# Reshaping a minibinder against phosphoribosylanthranilate isomerase

Our target is phosphoribosylanthranilate isomerase: MNSLFDEFRTICSHLNQIGITPTLMGSLGFEYRSNEEWRPSDIDIHVPGDPRGWEAPDHLRIYEWNKIMKVMKHLGYALIDIHEHEFKKDGLSVEFGSIDSLPDFAGVSESDIELVHLENITFRVPSLEQFLSIYKASSQDSYRNEHNNNKDFKKIEWLERHL

Our starting minibinder: GEEEEDFFLEMAIEILTAILTALYEIYVENGDDPELEEIIEQLEYILSNLREERDRRRRAAQQ

Predicted structure:
């Protein structure tokens, strides 16, 4: 665990205070679950939102977005891209996605994602099997964007060896 | 030519995304003004069409 996870812990604590239980996705979530170093460079957080995901209008995609914006501004982040729901602070990127898009995208329901209680925070993080489903769905969806898929192939390969 | 048109399309998407991001911050700070929401929705619609056109051009260039 490194300073990036400490930053997630801070964000998560504030989200919990406003009644939001985030799901930790992306390379940081995978590093947490696999206990392997994957050198994440950003934080990918999923929260309740529109089941259409990125096909939903940007201003409707993430529920309680006004409260999330207040939390992130309080923590020193600036909103830099509403389409990606991306915040930035000192070169660190934090993106928000809709957890409710995962059933259609990858066959993963929020209620099946393990709830983790760590000290004074609560968050969800997918299992290794759920991460495999998510990465496989992502690689198929972005077949014509080869650069993104190359990053995911190493994780899929690792998962297939360890599951 | 086509390369100049693709460049302008990419630039328009970038500029409009930055404008939308700034408008959304104003919208959240000013109590969900319905006239501002309508402008945001119109801009989101325009950007959706521009992104679809960009994706069509990228697919065509790969074939």
């Amino acid at each position: 665990m490194n300073s990036l996870f400490d930053e997630f812990r801070t964000i998560c604590s504030h989200l919990n205070q406003i009644g939001i239980t985030p799901t930790l996705m992306g390379s940081l979530g995978f590093e947490y679950r696999s206990n392997e170093e994957w050198r994440p460079s950003d934080i990918d957080i999923h929260v309740p939102g529109d089941p259409r995901g990125w096909e939903a209008p940007d201003h409707l995609r993430i529920y309680e977005w006004n409260k999330i914006m207040k939390v992130m501004k309080h923590l020193g982040y600036a909103l830099i891209d509403i389409h990606e729901h991306e915040f930035k602070k000192d070169g660190l990127s934090v993106e928000f996605g809709s957890i409710d898009s995962l059933p259609d995208f990858a066959g993963v329901s929020e209620s099946d994602i393990e709830l983790v209680h760590l000290e004074n925070i609560t968050f969800r993080v997918p299992s290794l099997e759920q991460f495999l489903s998510i990465y496989k769905a992502s690689s198929q969806d972005s077949y014509r964007n080869e650069h993104n898929n190359n990053k995911d192939f190493k994780k899929i390969e690792w998962l297939e060896r360890h599951l | 030519g086509e390369e100049e048109e693709d460049f302008f399309l990419e630039m328009a998407i970038e500029i409009l995304t930055a404008i939308l991001t700034a408008l959304y911050e104003i919208y959240v700070e000013n109590g969900d003004d319905p006239e501002l929401e309508e402008i945001i929705e119109q801009l989101e619609y325009i950007l959706s069409n521009l992104r679809e056109e960009r994706d069509r051009r990228r697919r065509a260039a790969q074939q």

Every structure and binding outcome here is a computed prediction, and none has been measured.

## 1. E41D

We begin in the binder's second helix, where E41D shortens an acidic side chain. The starting design, our template, has no reliable placement on the target, so we cannot say what E41 touches. Predicted affinity after the substitution is reduced. The mutant cannot be placed either, leaving no contacts to explain the drop.

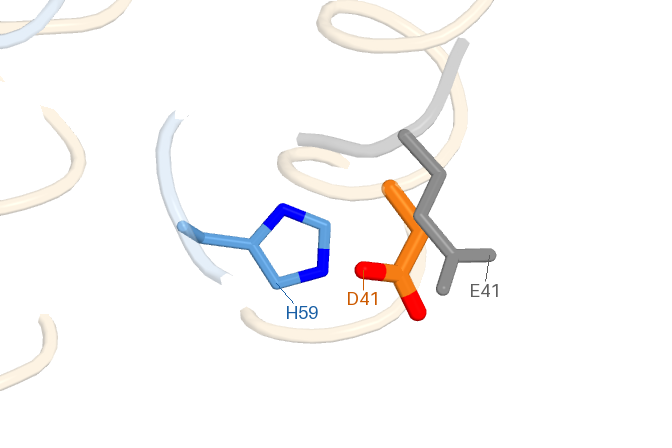
E41D near target H59, with the old side chain in gray, the new one in orange and target residues in blue. Throughout, dashed lines are the polar contacts of just the one model drawn; a bond that most other predictions lack is treated as absent in the text.

## 2. R51V

Farther along that helix, R51V trades a long, positive side chain with no known partner for a short, greasy one. Owing to this substitution, the modelled complex weakens. Its geometry stays uncertain, so we cannot tell whether charge or reach matters.

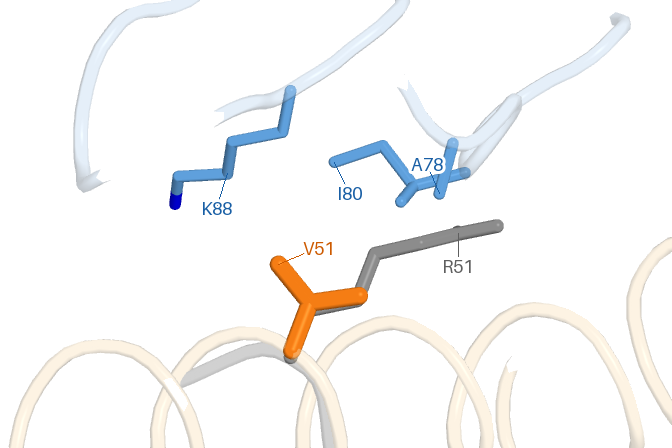
R51V with target A78, I80 and K88, the old binder laid onto the new pose.

## 3. V28Y

Now to the first helix, where V28Y puts a large phenol ring in place of a valine whose contacts are unknown. This is predicted to destabilize the complex. No trustworthy binding mode emerges, and the cause remains open.

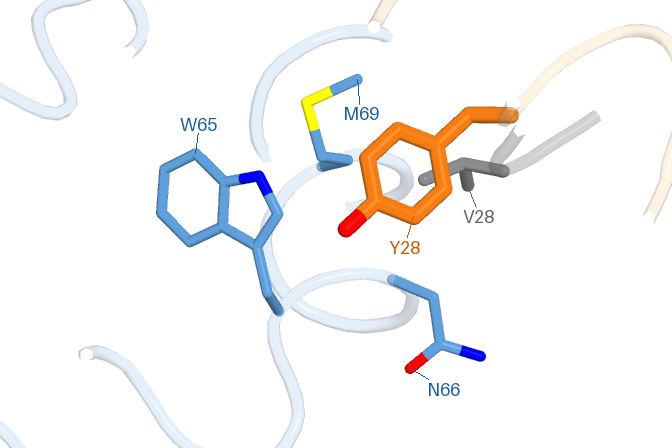
V28Y with target W65, N66 and M69.

## 4. L20V, Y24Q, E41F and E44M

Here L20V and Y24Q trim the first helix, while E41F and E44M turn acids on the second into hydrophobic residues. None of the old residues has an established partner. Computed affinity falls. The mutant still has no dependable docking position, and we cannot blame any one substitution.

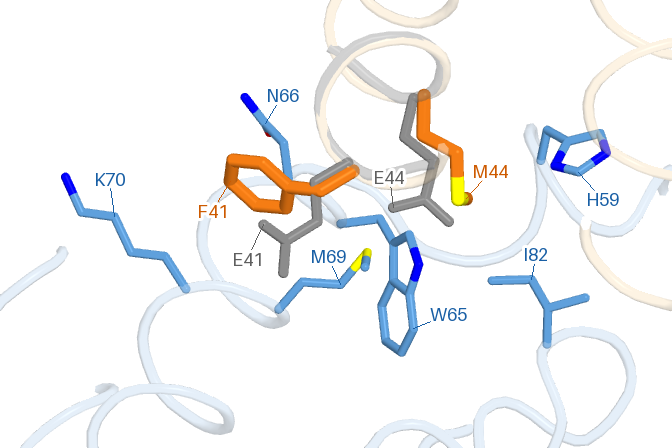
E41F and E44M with target H59, W65, N66, M69, K70 and I82, the old binder laid onto the new pose.

## 5. Q62M

Near the binder's C terminus, Q62M swaps an amide, again without assignable contacts, for a thioether of similar size. The predicted complex holds about as well as before. Its arrangement is still unresolved, and we keep the glutamine.

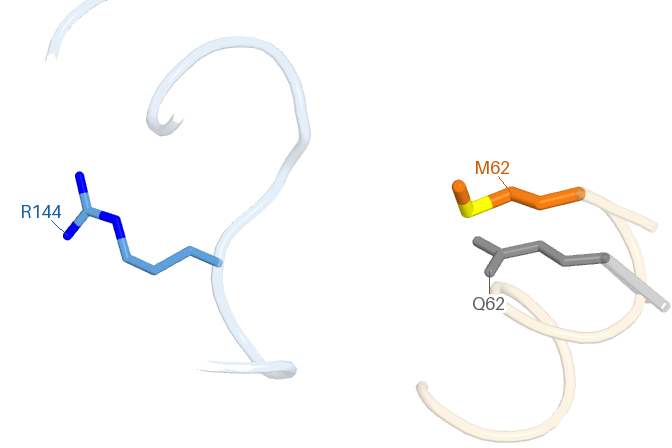
Q62M with target R144.

## 6. T21S

Back in the first helix, T21S keeps the hydroxyl and removes a methyl group from a residue we cannot yet locate on the target. The substitution destabilizes the modelled complex. Perhaps the methyl packs against something, but there is no credible interface in which to check.

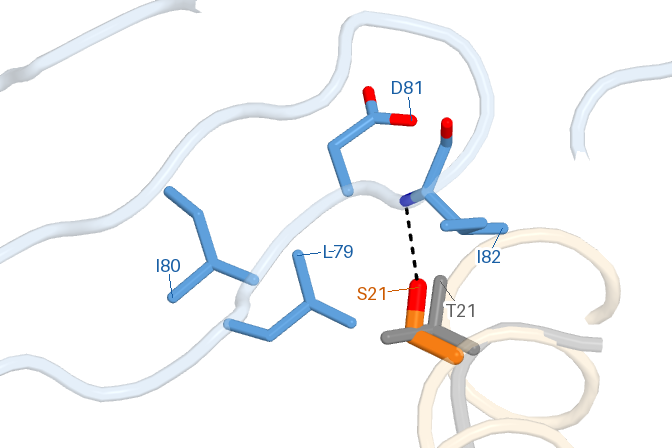
T21S with target L79, I80, D81 and I82.

## 7. T21F, Y24W, E25K and R51Q

T21F and Y24W add aromatic bulk to the first helix, E25K reverses a charge, and R51Q removes one from the second helix. The old contacts are all unknown. Expected affinity is reduced. The placement remains doubtful and the effects are inseparable, so the starting design is still our template.

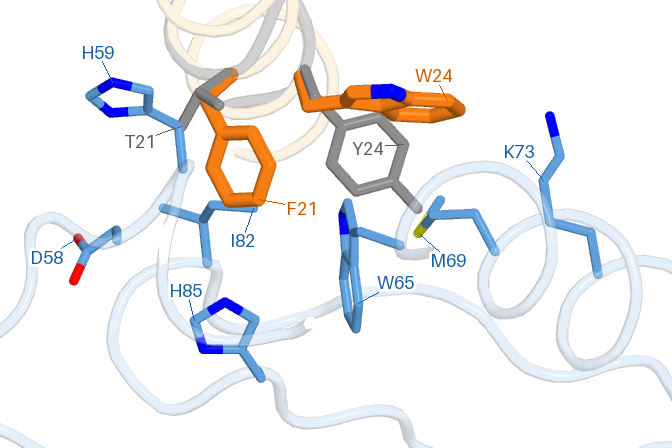
T21F and Y24W with target D58, H59, W65, M69, K73, I82 and H85, the old binder laid onto the new pose.

## 8. L20A

L20A cuts a first-helix leucine, with no defined partner, down to a methyl group. Owing to this substitution, the predicted complex strengthens, and the mutant becomes our template.

For the first time the binder settles into a credible position. Yet A20 only grazes target I82. The likely benefit is room: a small side chain may let the helix approach closely enough for its neighbors to engage.

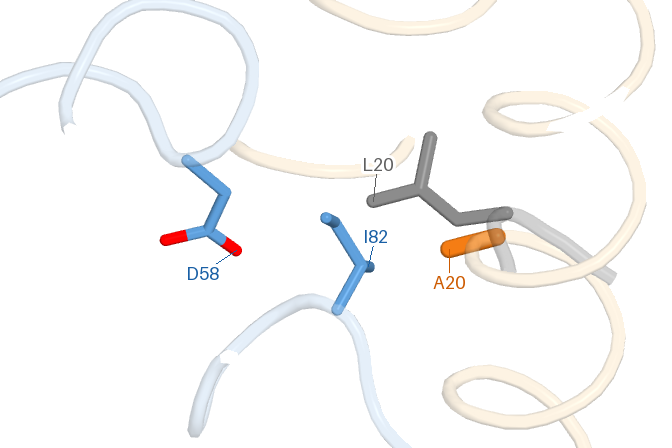
L20A with target D58 and I82.

## 9. A20I, Y24F, E25Y and E44R

Next we combine A20I, Y24F, E25Y and E44R. In the template, A20 brushes target I82. Binder Y24 hydrogen-bonds to the backbone of target H59 and rests against H59, W65, M69 and I82, while binder E25 lies on target M69 and L79. Binder E44 sits against target D58 and H59, hydrogen-bonding to both.

Together the substitutions greatly destabilize the modelled complex, and the defined placement disappears. Isoleucine may bring back crowding at position 20, and phenylalanine lacks tyrosine's hydrogen-bonding hydroxyl, but neither effect is isolated here.

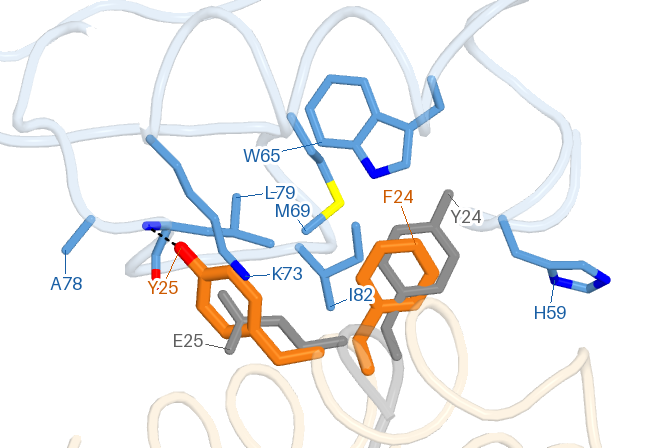
Y24F and E25Y with target H59, W65, M69, K73, A78, L79 and I82.

## 10. E44G

Consider E44G, which removes that second-helix side chain altogether. E44 hydrogen-bonds to target H59 and to the backbone of D58 and H59, but it also holds its negative charge close to that of D58. Predicted affinity improves, and we carry G44 forward.

The glycine only skims target P57 and H59, and the binder shifts. Binder T21 gains target D81, Y24 gains L79, and E25 hydrogen-bonds to the L79 backbone. Meanwhile Y24 leaves target H59, E25 leaves M69 and V28 leaves N66. Relief of charge repulsion, with freedom to reseat, probably outweighs the lost hydrogen bonds.

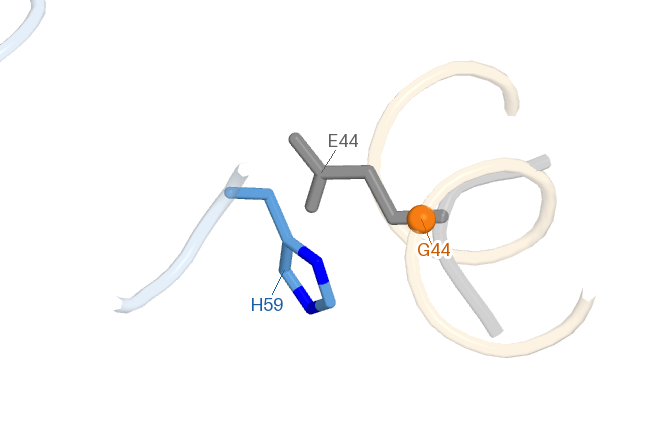
E44G with target H59, the old binder laid onto the new pose.

## 11. D32M

In the loop between the binder's helices, D32 forms a salt bridge with target K70. We replace it with an uncharged residue through D32M. The computed complex weakens.

Methionine lies against target N66 and K70, but cannot pair with the lysine's charge, and binder T21 loses its contact with target D81. The new packing seems a poor exchange for the salt bridge.

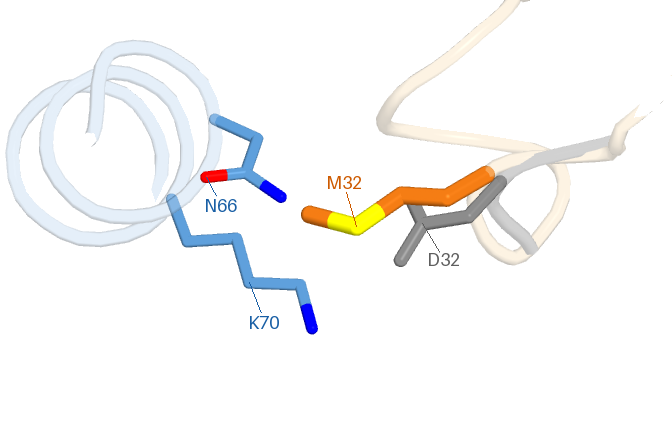
D32M with target N66 and K70.

## 12. T21L

T21L makes a first-helix residue larger and wholly hydrophobic. The threonine nestles against target L79, I80, D81 and I82 and hydrogen-bonds to the I82 backbone. The substitution is predicted to destabilize the complex severely.

The binder no longer docks convincingly. Leucine cannot make the side-chain hydrogen bond and may be too large. Since serine also fared worse, albeit in an earlier template, this spot probably wants both threonine's hydroxyl and its compact, branched shape.

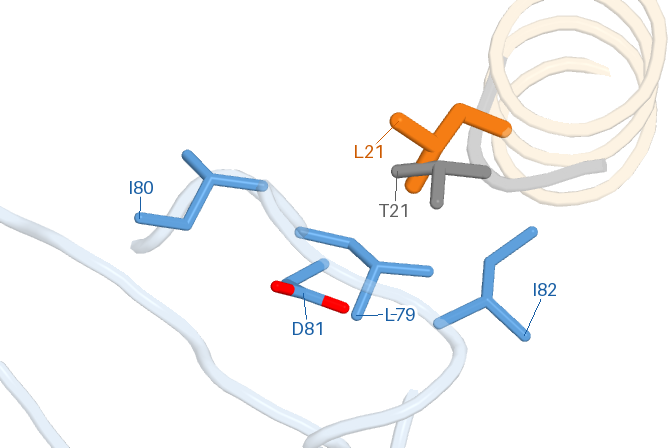
T21L with target L79, I80, D81 and I82.

## 13. E25I

One turn along, E25I replaces a glutamate that leans on target L79 and hydrogen-bonds to its backbone. Modelled affinity improves, and this mutant is our new template.

I25 makes only light contact with target M69 and L79, and binder E29 loses its salt bridge with target K73, so the contacts alone do not explain the gain. Possibly an uncharged side chain is cheaper to shield from water beside those hydrophobic residues.

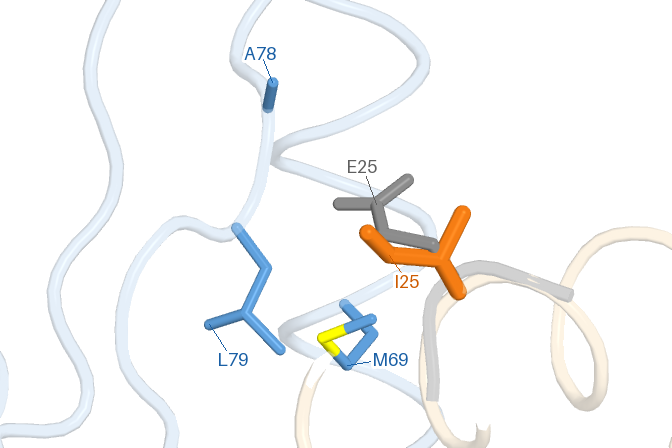
E25I with target M69, A78 and L79.

## 14. T17V

T17V exchanges a hydroxyl for a methyl group at nearly constant size. This first-helix threonine just reaches target D81, I82 and H83. Owing to the substitution, the predicted complex weakens.

V17 rests against H83, so added packing is evidently not enough. The contacts offer no clear reason, though a hydroxyl may better suit this partly polar edge.

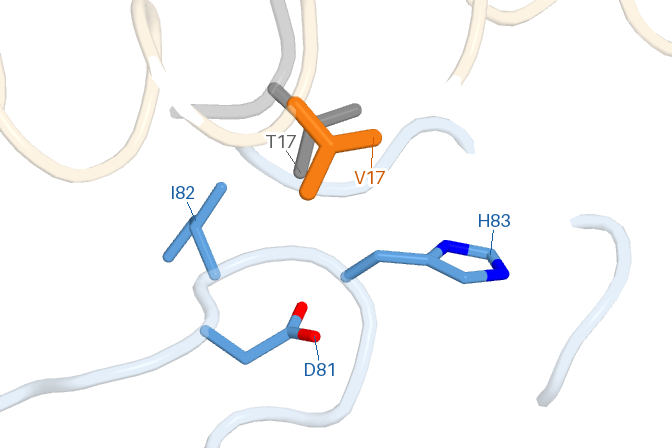
T17V with target D81, I82 and H83.

## 15. D32W

D32W puts a large aromatic ring in the binder's loop, where the aspartate still pairs with target K70. This destabilizes the computed complex.

Like methionine, tryptophan settles on target N66 and K70 and gives up the salt bridge. Two different hydrophobic residues now give the same result, suggesting that this position prefers charge to greasy surface.

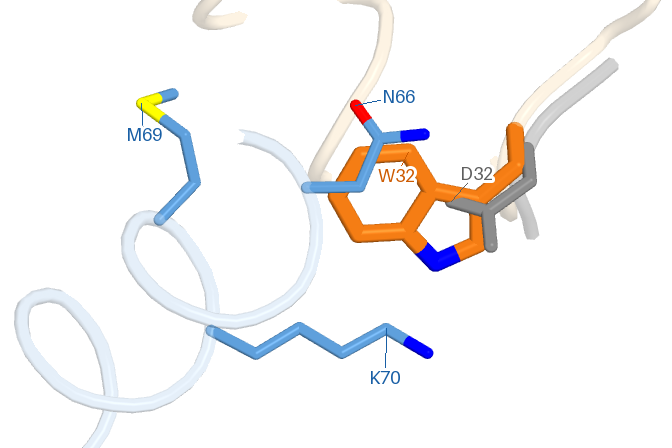
D32W with target N66, M69 and K70.

## 16. Y24V, V28F, E41D and S48V

This mutant carries Y24V and V28F in the first helix, and E41D and S48V in the second. In the template, Y24 lies against target W65, L79 and I82, V28 against M69, E41 against H59 and S48 against P57. Predicted affinity improves, and all four substitutions enter the template.

V24 keeps target L79 and I82 but lets go of W65, while F28 spans M69 and K70. D41 adds a hydrogen bond to target H59, V48 offers P57 a hydrophobic partner, and binder I40 now reaches H59. The bridge from binder D32 to target K70 is lost, so it is not indispensable.

Shrinking position 24 while enlarging 28 may improve the fit, but no single substitution can take the credit. Recall that E41D alone, and a tyrosine at 28, each set the starting design back, so context may well matter.

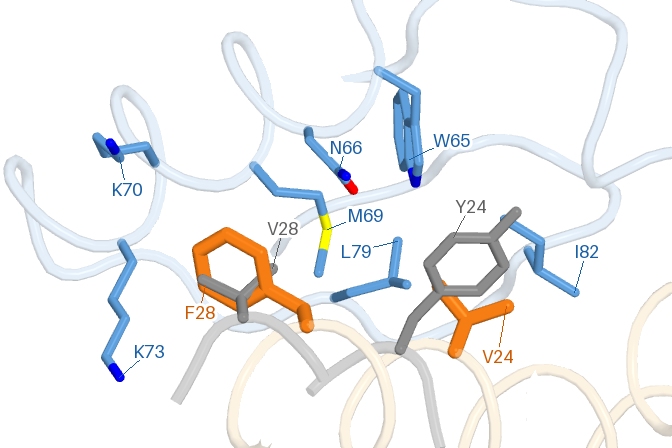
Y24V and V28F with target W65, N66, M69, K70, K73, L79 and I82.

## 17. R51K

R51K keeps the positive charge but changes the group carrying it. Binder R51 forms a salt bridge with target D58 and both hydrogen-bonds to and lies against H83. Owing to this substitution, the modelled complex weakens sharply.

K51 only brushes target D81, H83 and E84, and the binder slides. Binder T17 gains target D81, and V24 and Y27 gain H59, but T21 loses D81, V24 loses L79 and F28 loses K70. Arginine's broad, flat guanidinium probably holds D58 and H83 together in a way lysine cannot, which also fits the earlier setback with valine.

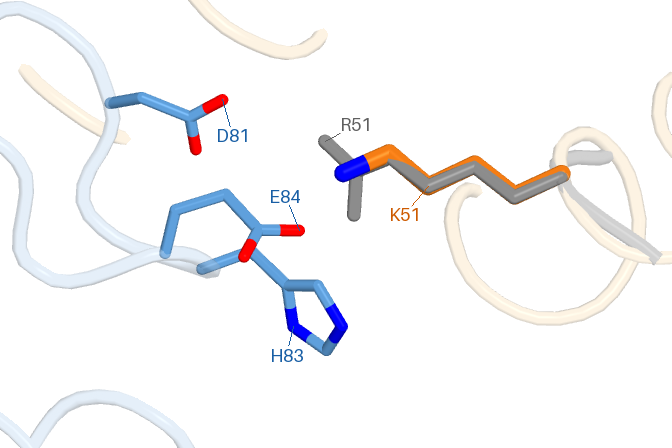
R51K with target D81, H83 and E84, the old binder laid onto the new pose.

## What this target wants

Our best design is mutant 16, carrying L20A, Y24V, E25I, V28F, E41D, E44G and S48V. It has a confidently modelled interface and is predicted to bind far better than the start.

Its sequence: GEEEEDFFLEMAIEILTAIATALVIIYFENGDDPELEEIIDQLGYILVNLREERDRRRRAAQQ

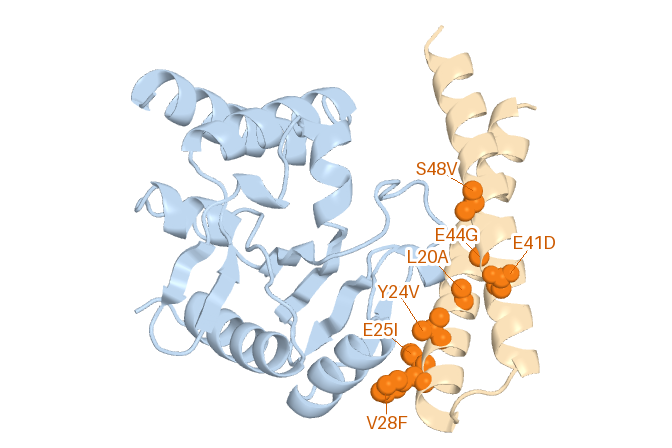
The whole final complex, with the target in pale blue, the binder in pale orange and side chains that differ from the start as orange spheres.

On the binder's first helix, the predictions favor threonine at 21, fitted against target L79 through I82 and hydrogen-bonded to the I82 backbone. Hydrophobic residues follow it: V24 on target L79 and I82, I25 on L79, and F28 on M69 and K70.

On the second helix, they favor arginine at 51, linking target D58 and H83. Binder I40, D41, Y45 and V48 cover the target's P57, H59 and L60 patch, with D41 hydrogen-bonding to H59. The choices at 24, 28, 41 and 48 are supported only as a set, and I40 and Y45 are untested. Binder Q62 touches target R144, though its one substitution made little difference.

Finally, the predictions favor leaving room, with alanine at 20 and glycine at 44, where a glutamate sits too near target D58. They argue against resizing T21, replacing R51 even with lysine, and making 17 or 32 hydrophobic merely to gain packing.